The target is a bacterial DUF5680 domain-containing protein. Its binding site combines the N-terminus, a largely hydrophobic patch of strands and a charged C-terminal tail.

Target sequence: MKGLRDFLLESNRAGYAGGDEKTWTREDDRSWTITFEDGAWKSHDNFFGGEPYGGRTVVFLAGIPVWMLVYYGWVDKSADPAKLYAVLKNALKRMPAEAPYRGPGRYEEDPFVYANTWEGALERFSGREEILEGSSLVYRADYAGGWVDKREAV

Starting nanobody: QVQLVESGGGLVQAGGSLRLSCAASERTLSILGRGWFRQAPGKEREFVAAISRRGGKTDYADSVKGRFTISRDNNKNTISLQMNSLKPEDTAVYYCAAFRYSDTDYNSDIKFHWGQGTQVTVSS

Predicted complex (target, then binder):
């Protein structure tokens, strides 16, 4: 049986970064929902927007919410959101096992450099990812997350 | 270290019922929940049912909803799976599981503990 870390890596490959947008659900509130499940594991990612954007992922084990990630990102006015989001998707596809939150610490796709810095671990973390074009900051997102319901789970 | 022991398996005719039980060797506050998985010959282990630590949440695979019921006993050391309206496709080895937050630093993750399994055979 896979643990949370392995499920996050698997879910990432099936979700925003690597999945099929035809499986996304458009909600009445104009958000998008992406779900994925494997056995007792389920993920529910709900987000608003093109640019800027924000949302959250909750992971359930056996119907119990156990983990979440919240995020908010933007693309600088000087840059094309579609182009930057394509770079972002490529970075997210390279999610590192040691920090399965967003993309790797560094990913280069000339002229862009993606960088991701985080603190903490799966139980409680926060981080920031950025894309630079040369020396210019053209994208940033902030995120945070961790376990939920650890002490007061129903 | 958690040890899980299943009981209640056996042979039953289609349409019949069985009740599985799973006893845990110890209880900790770090256990999120417990459940049942099953594995038929040549197939991967699949989720059947789960119940949260306090019993407030249950979840079932679609294939068993309405037929199987998971529950906890009063002392909280034992979970049970009531299996009604059994079908030949329910034939499998049924495994008890417990899952908890891992506190090991580098790999803060959820750990699974498994029983040795109990055979359920449903004849047509």
């Amino acid at each position: 049986m896979k643990g949370l870390r392995d499920f996050l890596l698997e879910s990432n490959r099936a979700g925003y970064a690597g999945g099929d947008e035809k499986t996304w659900t458009r909600e009445d509130d104009r958000s998008w929902t992406i779900t994925f499940e494997d056995g007792a594991w389920k993920s529910h990612d709900n987000f608003f927007g093109g640019e800027p954007y924000g949302g959250r992922t909750v992971v359930f084990l056996a119907g119990i919410p156990v983990w979440m990630l919240v995020y908010y990102g933007w693309v600088d006015k000087s840059a094309d959101p579609a182009k930057l989001y394509a770079v972002l998707k490529n970075a997210l596809k390279r999610m590192p096992a040691e920090a399965p939150y967003r993309g790797p610490g560094r990913y280069e796709e000339d002229p862009f450099v993606y960088a991701n810095t985080w603190e903490g671990a799966l139980e409680r973390f926060s981080g920031r990812e950025e894309i630079l074009e040369g020396s210019s900051l053209v994208y940033r997102a902030d995120y945070a997350g961790g376990w939920v319901d650890k002490r007061e789970a129903v | 270290q958690v040890q899980l022991v299943e009981s209640g398996g056996g042979l039953v005719q289609a349409g019949g019922s069985l009740r599985l039980s799973c006893a845990a060797s110890e209880r900790t506050l770090s256990i999120l929940g417990r459940g049942w998985f099953r594995q038929a010959p040549g197939k991967e282990r699949e989720f059947v049912a789960a119940i949260s630590r306090r019993g407030g949440k249950t979840d079932y695979a679609d294939s068993v909803k309405g037929r199987f019921t998971i529950s906890r006993d009063n002392n909280k050391n034992t979970i049970s799976l009531q299996m009604n309206s059994l079908k030949p496709e329910d034939t499998a080895v049924y495994y008890c599981a417990a899952f908890r937050y891992s506190d090991t630093d580098y790999n803060s993750d959820i750990k699974f503990h498994w029983g040795q399994g109990t055979q359920v055979t449903v004849s047509s």

Numbering is sequential along each chain, without an antibody scheme. Each trial makes one or more swaps in the parent, the best binder so far. All structures and outcomes here are computed, so they are plausible predictions that no measurement has checked.

Problem: Binder A50, in CDR2, rests against target A62. Is the A50I variant predicted to bind more strongly?

Solution: No, it is predicted to bind more weakly. It has no reliable placement on the target, so we can only infer that branched isoleucine needs more room than this spot offers.

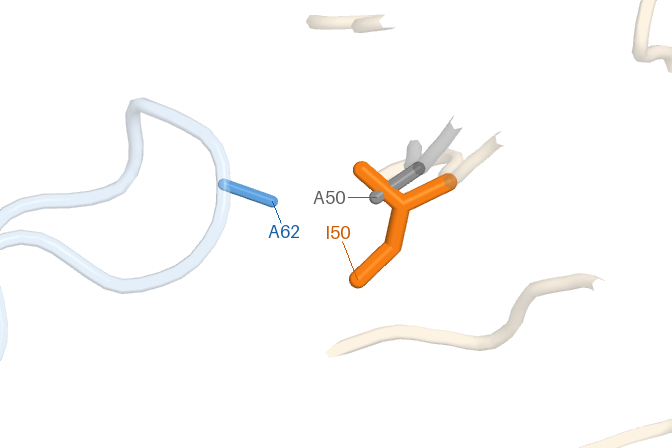
A50I beside target A62, with the old side chain gray, the new one orange and the target blue. Only one of the repeated predictions is pictured each time, with dashes for its possible hydrogen bonds; the text goes by what most predictions agree on, which may be fewer bonds.

Problem: Binder S52, in CDR2, touches target I64. Should S52A go into affinity maturation?

Solution: It is optional; predicted binding seems unaffected, and the parent keeps serine. Alanine still touches I64, although binder R54 leaves target V154. The hydroxyl appears dispensable in this parent.

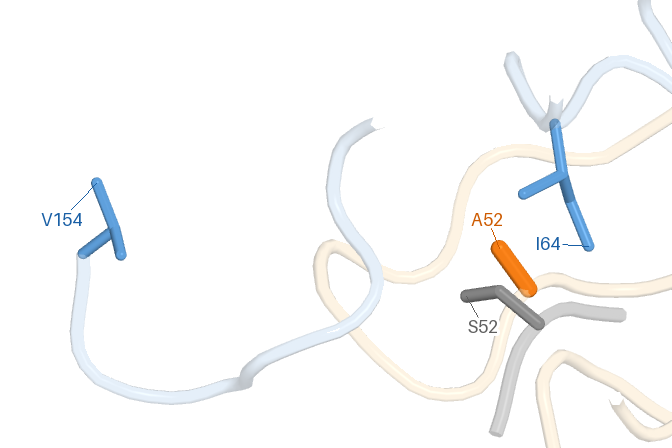
S52A with target I64 and V154.

Problem: In CDR3, binder Y101 lies against target W147 and K150 and hydrogen-bonds to the backbone of V66 and V148. Binder D103 forms a salt bridge with K150. How does Y101R/D103G compare with the parent?

Solution: It probably outperforms the parent, and both swaps carry forward. Arginine, with its long stem and hydrogen-bonding tip, preserves tyrosine's contacts, while glycine gives up the salt bridge. Binder R54 and F99 gain contacts with target A153 and I64, respectively, and binder D105 approaches the like-charged target E123. The loop may settle better, but neither swap can be credited alone.

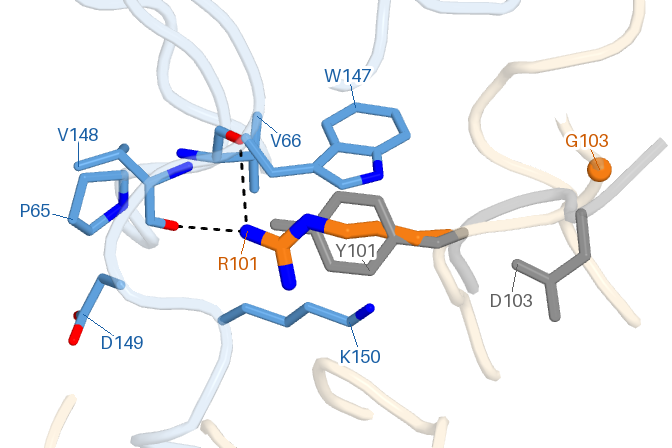
Y101R/D103G with target V66, W147, V148 and K150.

Problem: Binder K57, in CDR2, only grazes target G63 and P65. Is K57Y predicted to strengthen binding?

Solution: Yes, modelled binding is stronger, and Y57 joins the parent. Tyrosine lies against target I64, P65 and E152 and hydrogen-bonds to D149. A ring with a polar tip probably suits this border between hydrophobic strand and acidic tail.

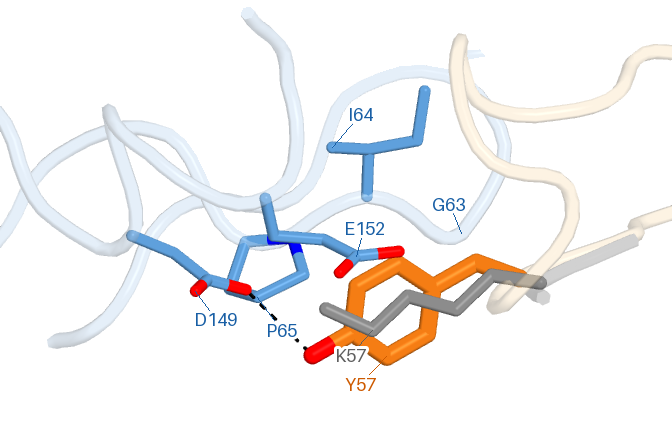
K57Y with target I64, P65, D149 and E152.

Problem: Binder L32, in CDR1, contacts target V66. Should L32W be carried forward?

Solution: No; it seems to undermine predicted binding severely. Tryptophan finds no lasting contact, and binder R101 loses its bond to the V66 backbone. Binder R53 meets target E152, while binder R54 presses against target R151, another positive residue. The bulky ring may shift the binder into a poorer position.

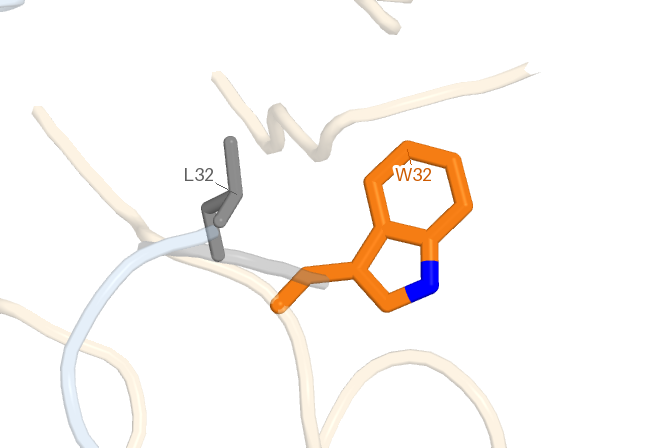
L32W, with the parent overlaid on the variant's pose.

Problem: Binder A50 now just brushes target A62, and the backbone of binder Y106, in CDR3, hydrogen-bonds to target R5. How does A50W/Y106N fare against the parent?

Solution: It probably underperforms by a wide margin. Asparagine keeps the backbone bond, and tryptophan contacts target A62 and I64. CDR3 gains contacts with target L4 and R5, but binder L32, S52 and Y57 lose target V66, I64 and P65, respectively. Crowding at position 50 would fit A50I too, though Y106N may share the blame.

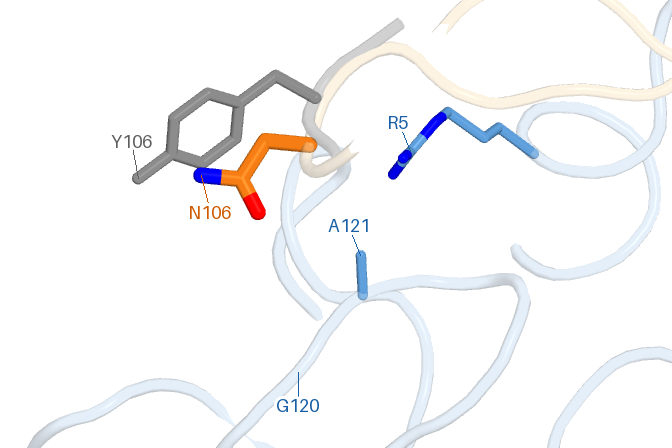
Y106N with target R5, G120 and A121.

Problem: Binder G33, in CDR1, lightly touches target I64. Is the G33L variant expected to bind more strongly?

Solution: No, it is expected to bind far more weakly. No dependable bound arrangement emerges. Perhaps a side chain cannot fit here, or the loop needs glycine's backbone freedom.

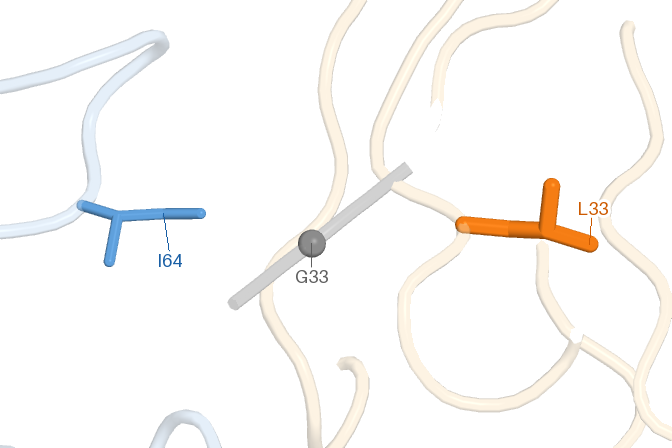
G33L overlaid on the parent's pose, beside target I64.

Problem: Binder D59, in CDR2, sits against target A62 and G63. Binder F112, in CDR3, nestles among target M1, W41 and L61. Should D59E/F112Y go into affinity maturation?

Solution: No; the pair seems to reduce predicted binding. Glutamate keeps the same neighbors. Tyrosine retains M1 and L61 but trades packing against W41 for a hydrogen bond, and binder R101 loses its bond to target V66. A hydroxyl may suit this greasy patch poorly, although the longer acid could also be responsible.

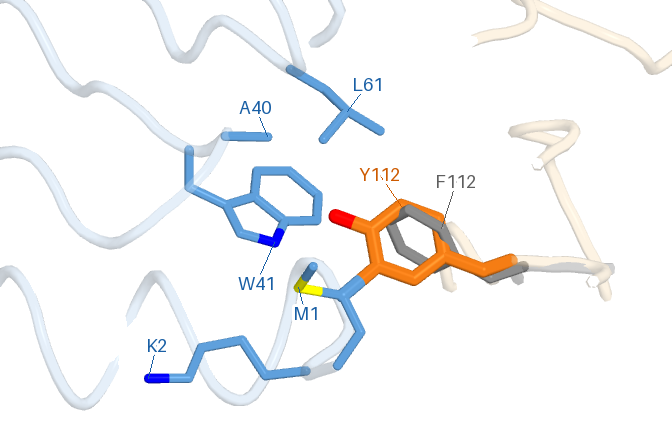
F112Y with target M1, W41 and L61.

Problem: Binder D109, in CDR3, touches target G3 and L4 and hydrogen-bonds to the backbone of L4 and R5. How does D109N compare with the parent?

Solution: It probably underperforms. Asparagine abandons those contacts for target W147. Binder L32 and I110 both lose target V66, and binder D105 loses its backbone bond to target E123. Exposed backbone NH groups at the start of a helix favor a negative partner, which may explain why a neutral amide substitutes poorly.

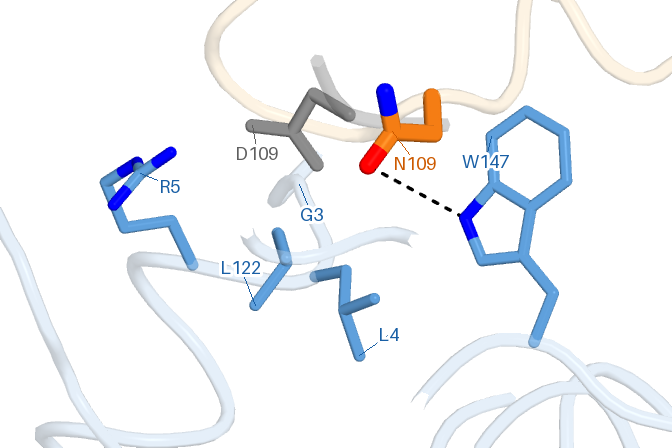
D109N with target G3, L4, R5 and W147.

Problem: Binder Y106 bonds to target R5 through its backbone. Is Y106F predicted to bind more strongly?

Solution: No, its computed binding is weaker. Phenylalanine only skims target R5 and A121, and the bond disappears. The contacts do not explain why removing a side-chain hydroxyl disturbs a backbone bond.

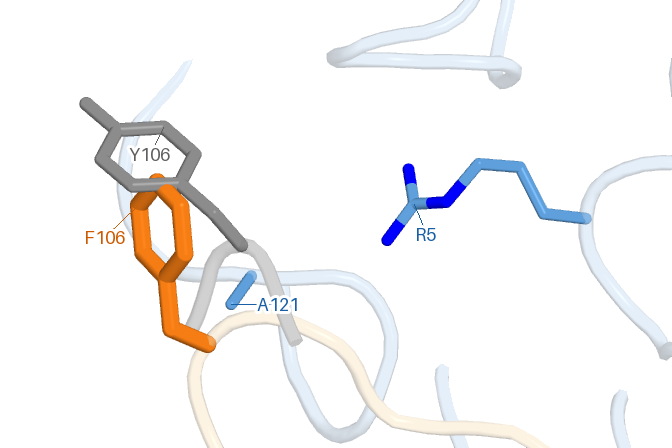
Y106F with target R5 and A121.

Problem: Binder R54, in CDR2, touches target E152. Binder R101 lies against target W147 and K150 and bonds to the backbone of V66 and V148. Should R54Y/R101L be adopted?

Solution: No; predicted binding falls sharply, and the variant cannot be placed with confidence. Leucine cannot make arginine's side-chain hydrogen bonds, and both swaps remove positive charge near the tail's acidic residues. Either change could matter.

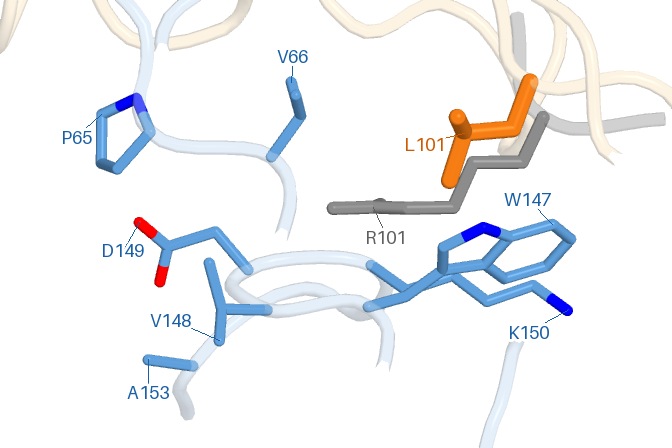
R101L with target V66, W147, V148 and K150.

Problem: Binder L32 leans on target V66. How does L32I measure up to the parent?

Solution: It probably outperforms the parent, and it carries forward. Isoleucine reaches both target I64 and V66, so branching nearer the backbone seems to fit this surface better. Binder R54 gains a bond to the backbone of target E152. Binder R101 loses its bond to V66, suggesting that this bond is not essential.

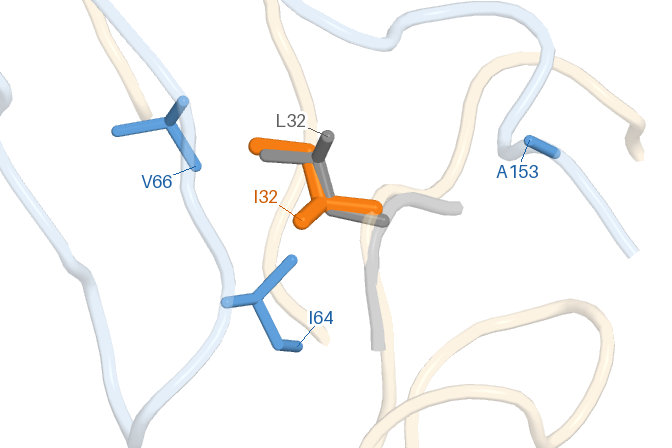
L32I with target I64, V66 and A153.

Problem: Binder G33 grazes target I64, while binder I110, in CDR3, sits among target L4, W41, V66 and W147. Is G33I/I110W predicted to bind more strongly?

Solution: No, it is predicted to bind much more weakly, with no trustworthy pose. Tryptophan may overfill the hydrophobic pocket, but G33L suggests that replacing glycine could be enough.

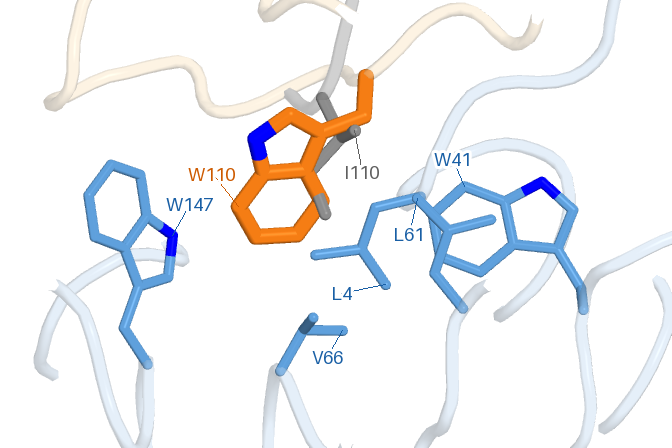
I110W with target L4, W41, L61, V66 and W147.

Problem: Binder S108, in CDR3, hydrogen-bonds to target E123 and, through its backbone, to target R5. Should S108P go into affinity maturation?

Solution: No; it seems to weaken modelled binding. Proline keeps the R5 bond and touches target A121 and L122, but loses the E123 bond. Binder N107 gains a bond to R5 as binder Y106 loses its own. The added packing apparently does not repay the disturbed polar network.

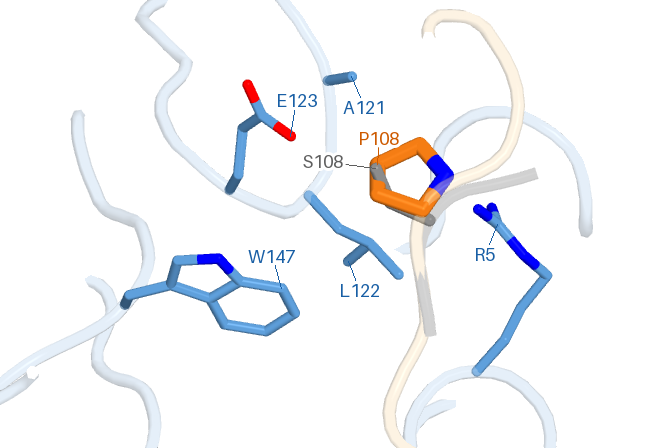
S108P with target R5, A121, L122 and E123.

Problem: Binder Y57 covers target I64, P65, D149 and E152 and bonds to D149. Binder N107, in CDR3, scarcely reaches target R5. How does Y57E/N107S compare with the parent?

Solution: It probably falls far short. Serine remains marginal, while glutamate exchanges tyrosine's contacts for a salt bridge with target K150. Binder R54 also loses its bond to target E152 and its contact with V154. Given K57Y, losing the ring is the likelier cause, though this trial does not isolate it.

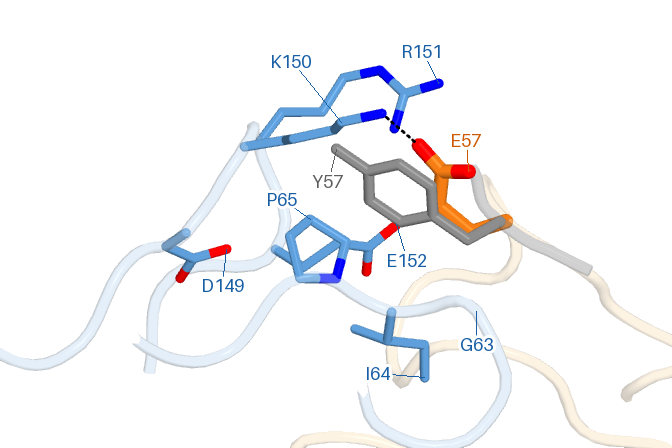
Y57E with target I64, P65, D149, K150 and E152.

Problem: Binder D59 rests on target A62 and G63. Is D59P expected to strengthen binding?

Solution: No, predicted binding is weaker. Proline contacts target G63 and I64, while binder I32 loses I64, framework F47 loses target A40, and binder R54 loses its bond to target E152. These scattered losses suggest that proline's rigid backbone shifts the surrounding surface.

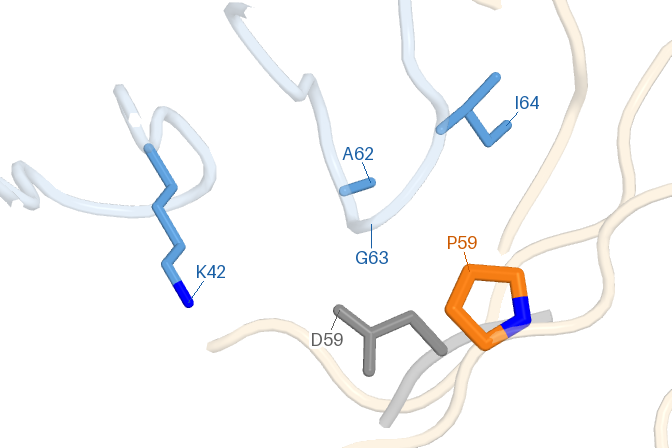
D59P with target K42, A62, G63 and I64.

The best design overall carries L32I/K57Y/Y101R/D103G. It is predicted to be far better than the starting nanobody, with moderate confidence in its modelled interface.

Final sequence: QVQLVESGGGLVQAGGSLRLSCAASERTLSIIGRGWFRQAPGKEREFVAAISRRGGYTDYADSVKGRFTISRDNNKNTISLQMNSLKPEDTAVYYCAAFRRSGTDYNSDIKFHWGQGTQVTVSS

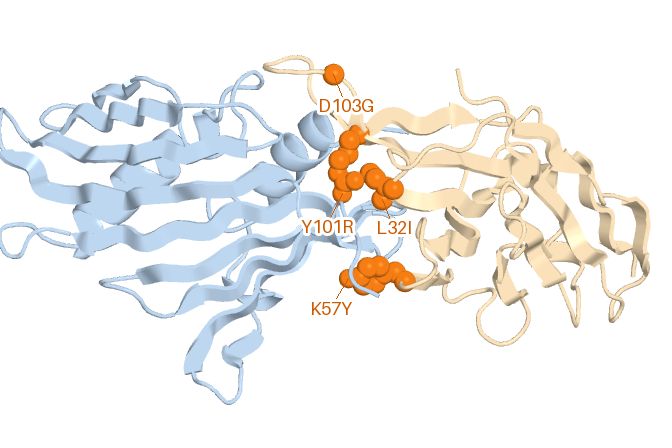
The final complex, with the target pale blue, the binder pale orange and the changed side chains as orange spheres.

The predictions favor a binder that covers the hydrophobic patch with closely fitting side chains: isoleucine at 32 against target I64 and V66, isoleucine at 110 among target L4, W41, V66 and W147, and phenylalanine at 112 against target M1, W41 and L61. Toward the tail, they favor residues that combine packing with polarity, namely tyrosine at 57, bonded to target D149, and arginine at 101, introduced together with glycine at 103. Near the N-terminal helix, they favor keeping binder D109 on the backbone of target L4 and R5, S108 bonded to target E123, and tyrosine at 106.

They disfavor added bulk at binder positions 32, 33 and 50, proline at 59 or 108, and loss of the charge at 109. Less certainly, because the swaps came in pairs, they also disfavor an acid at 57, leucine at 101, tryptophan at 110 and tyrosine at 112.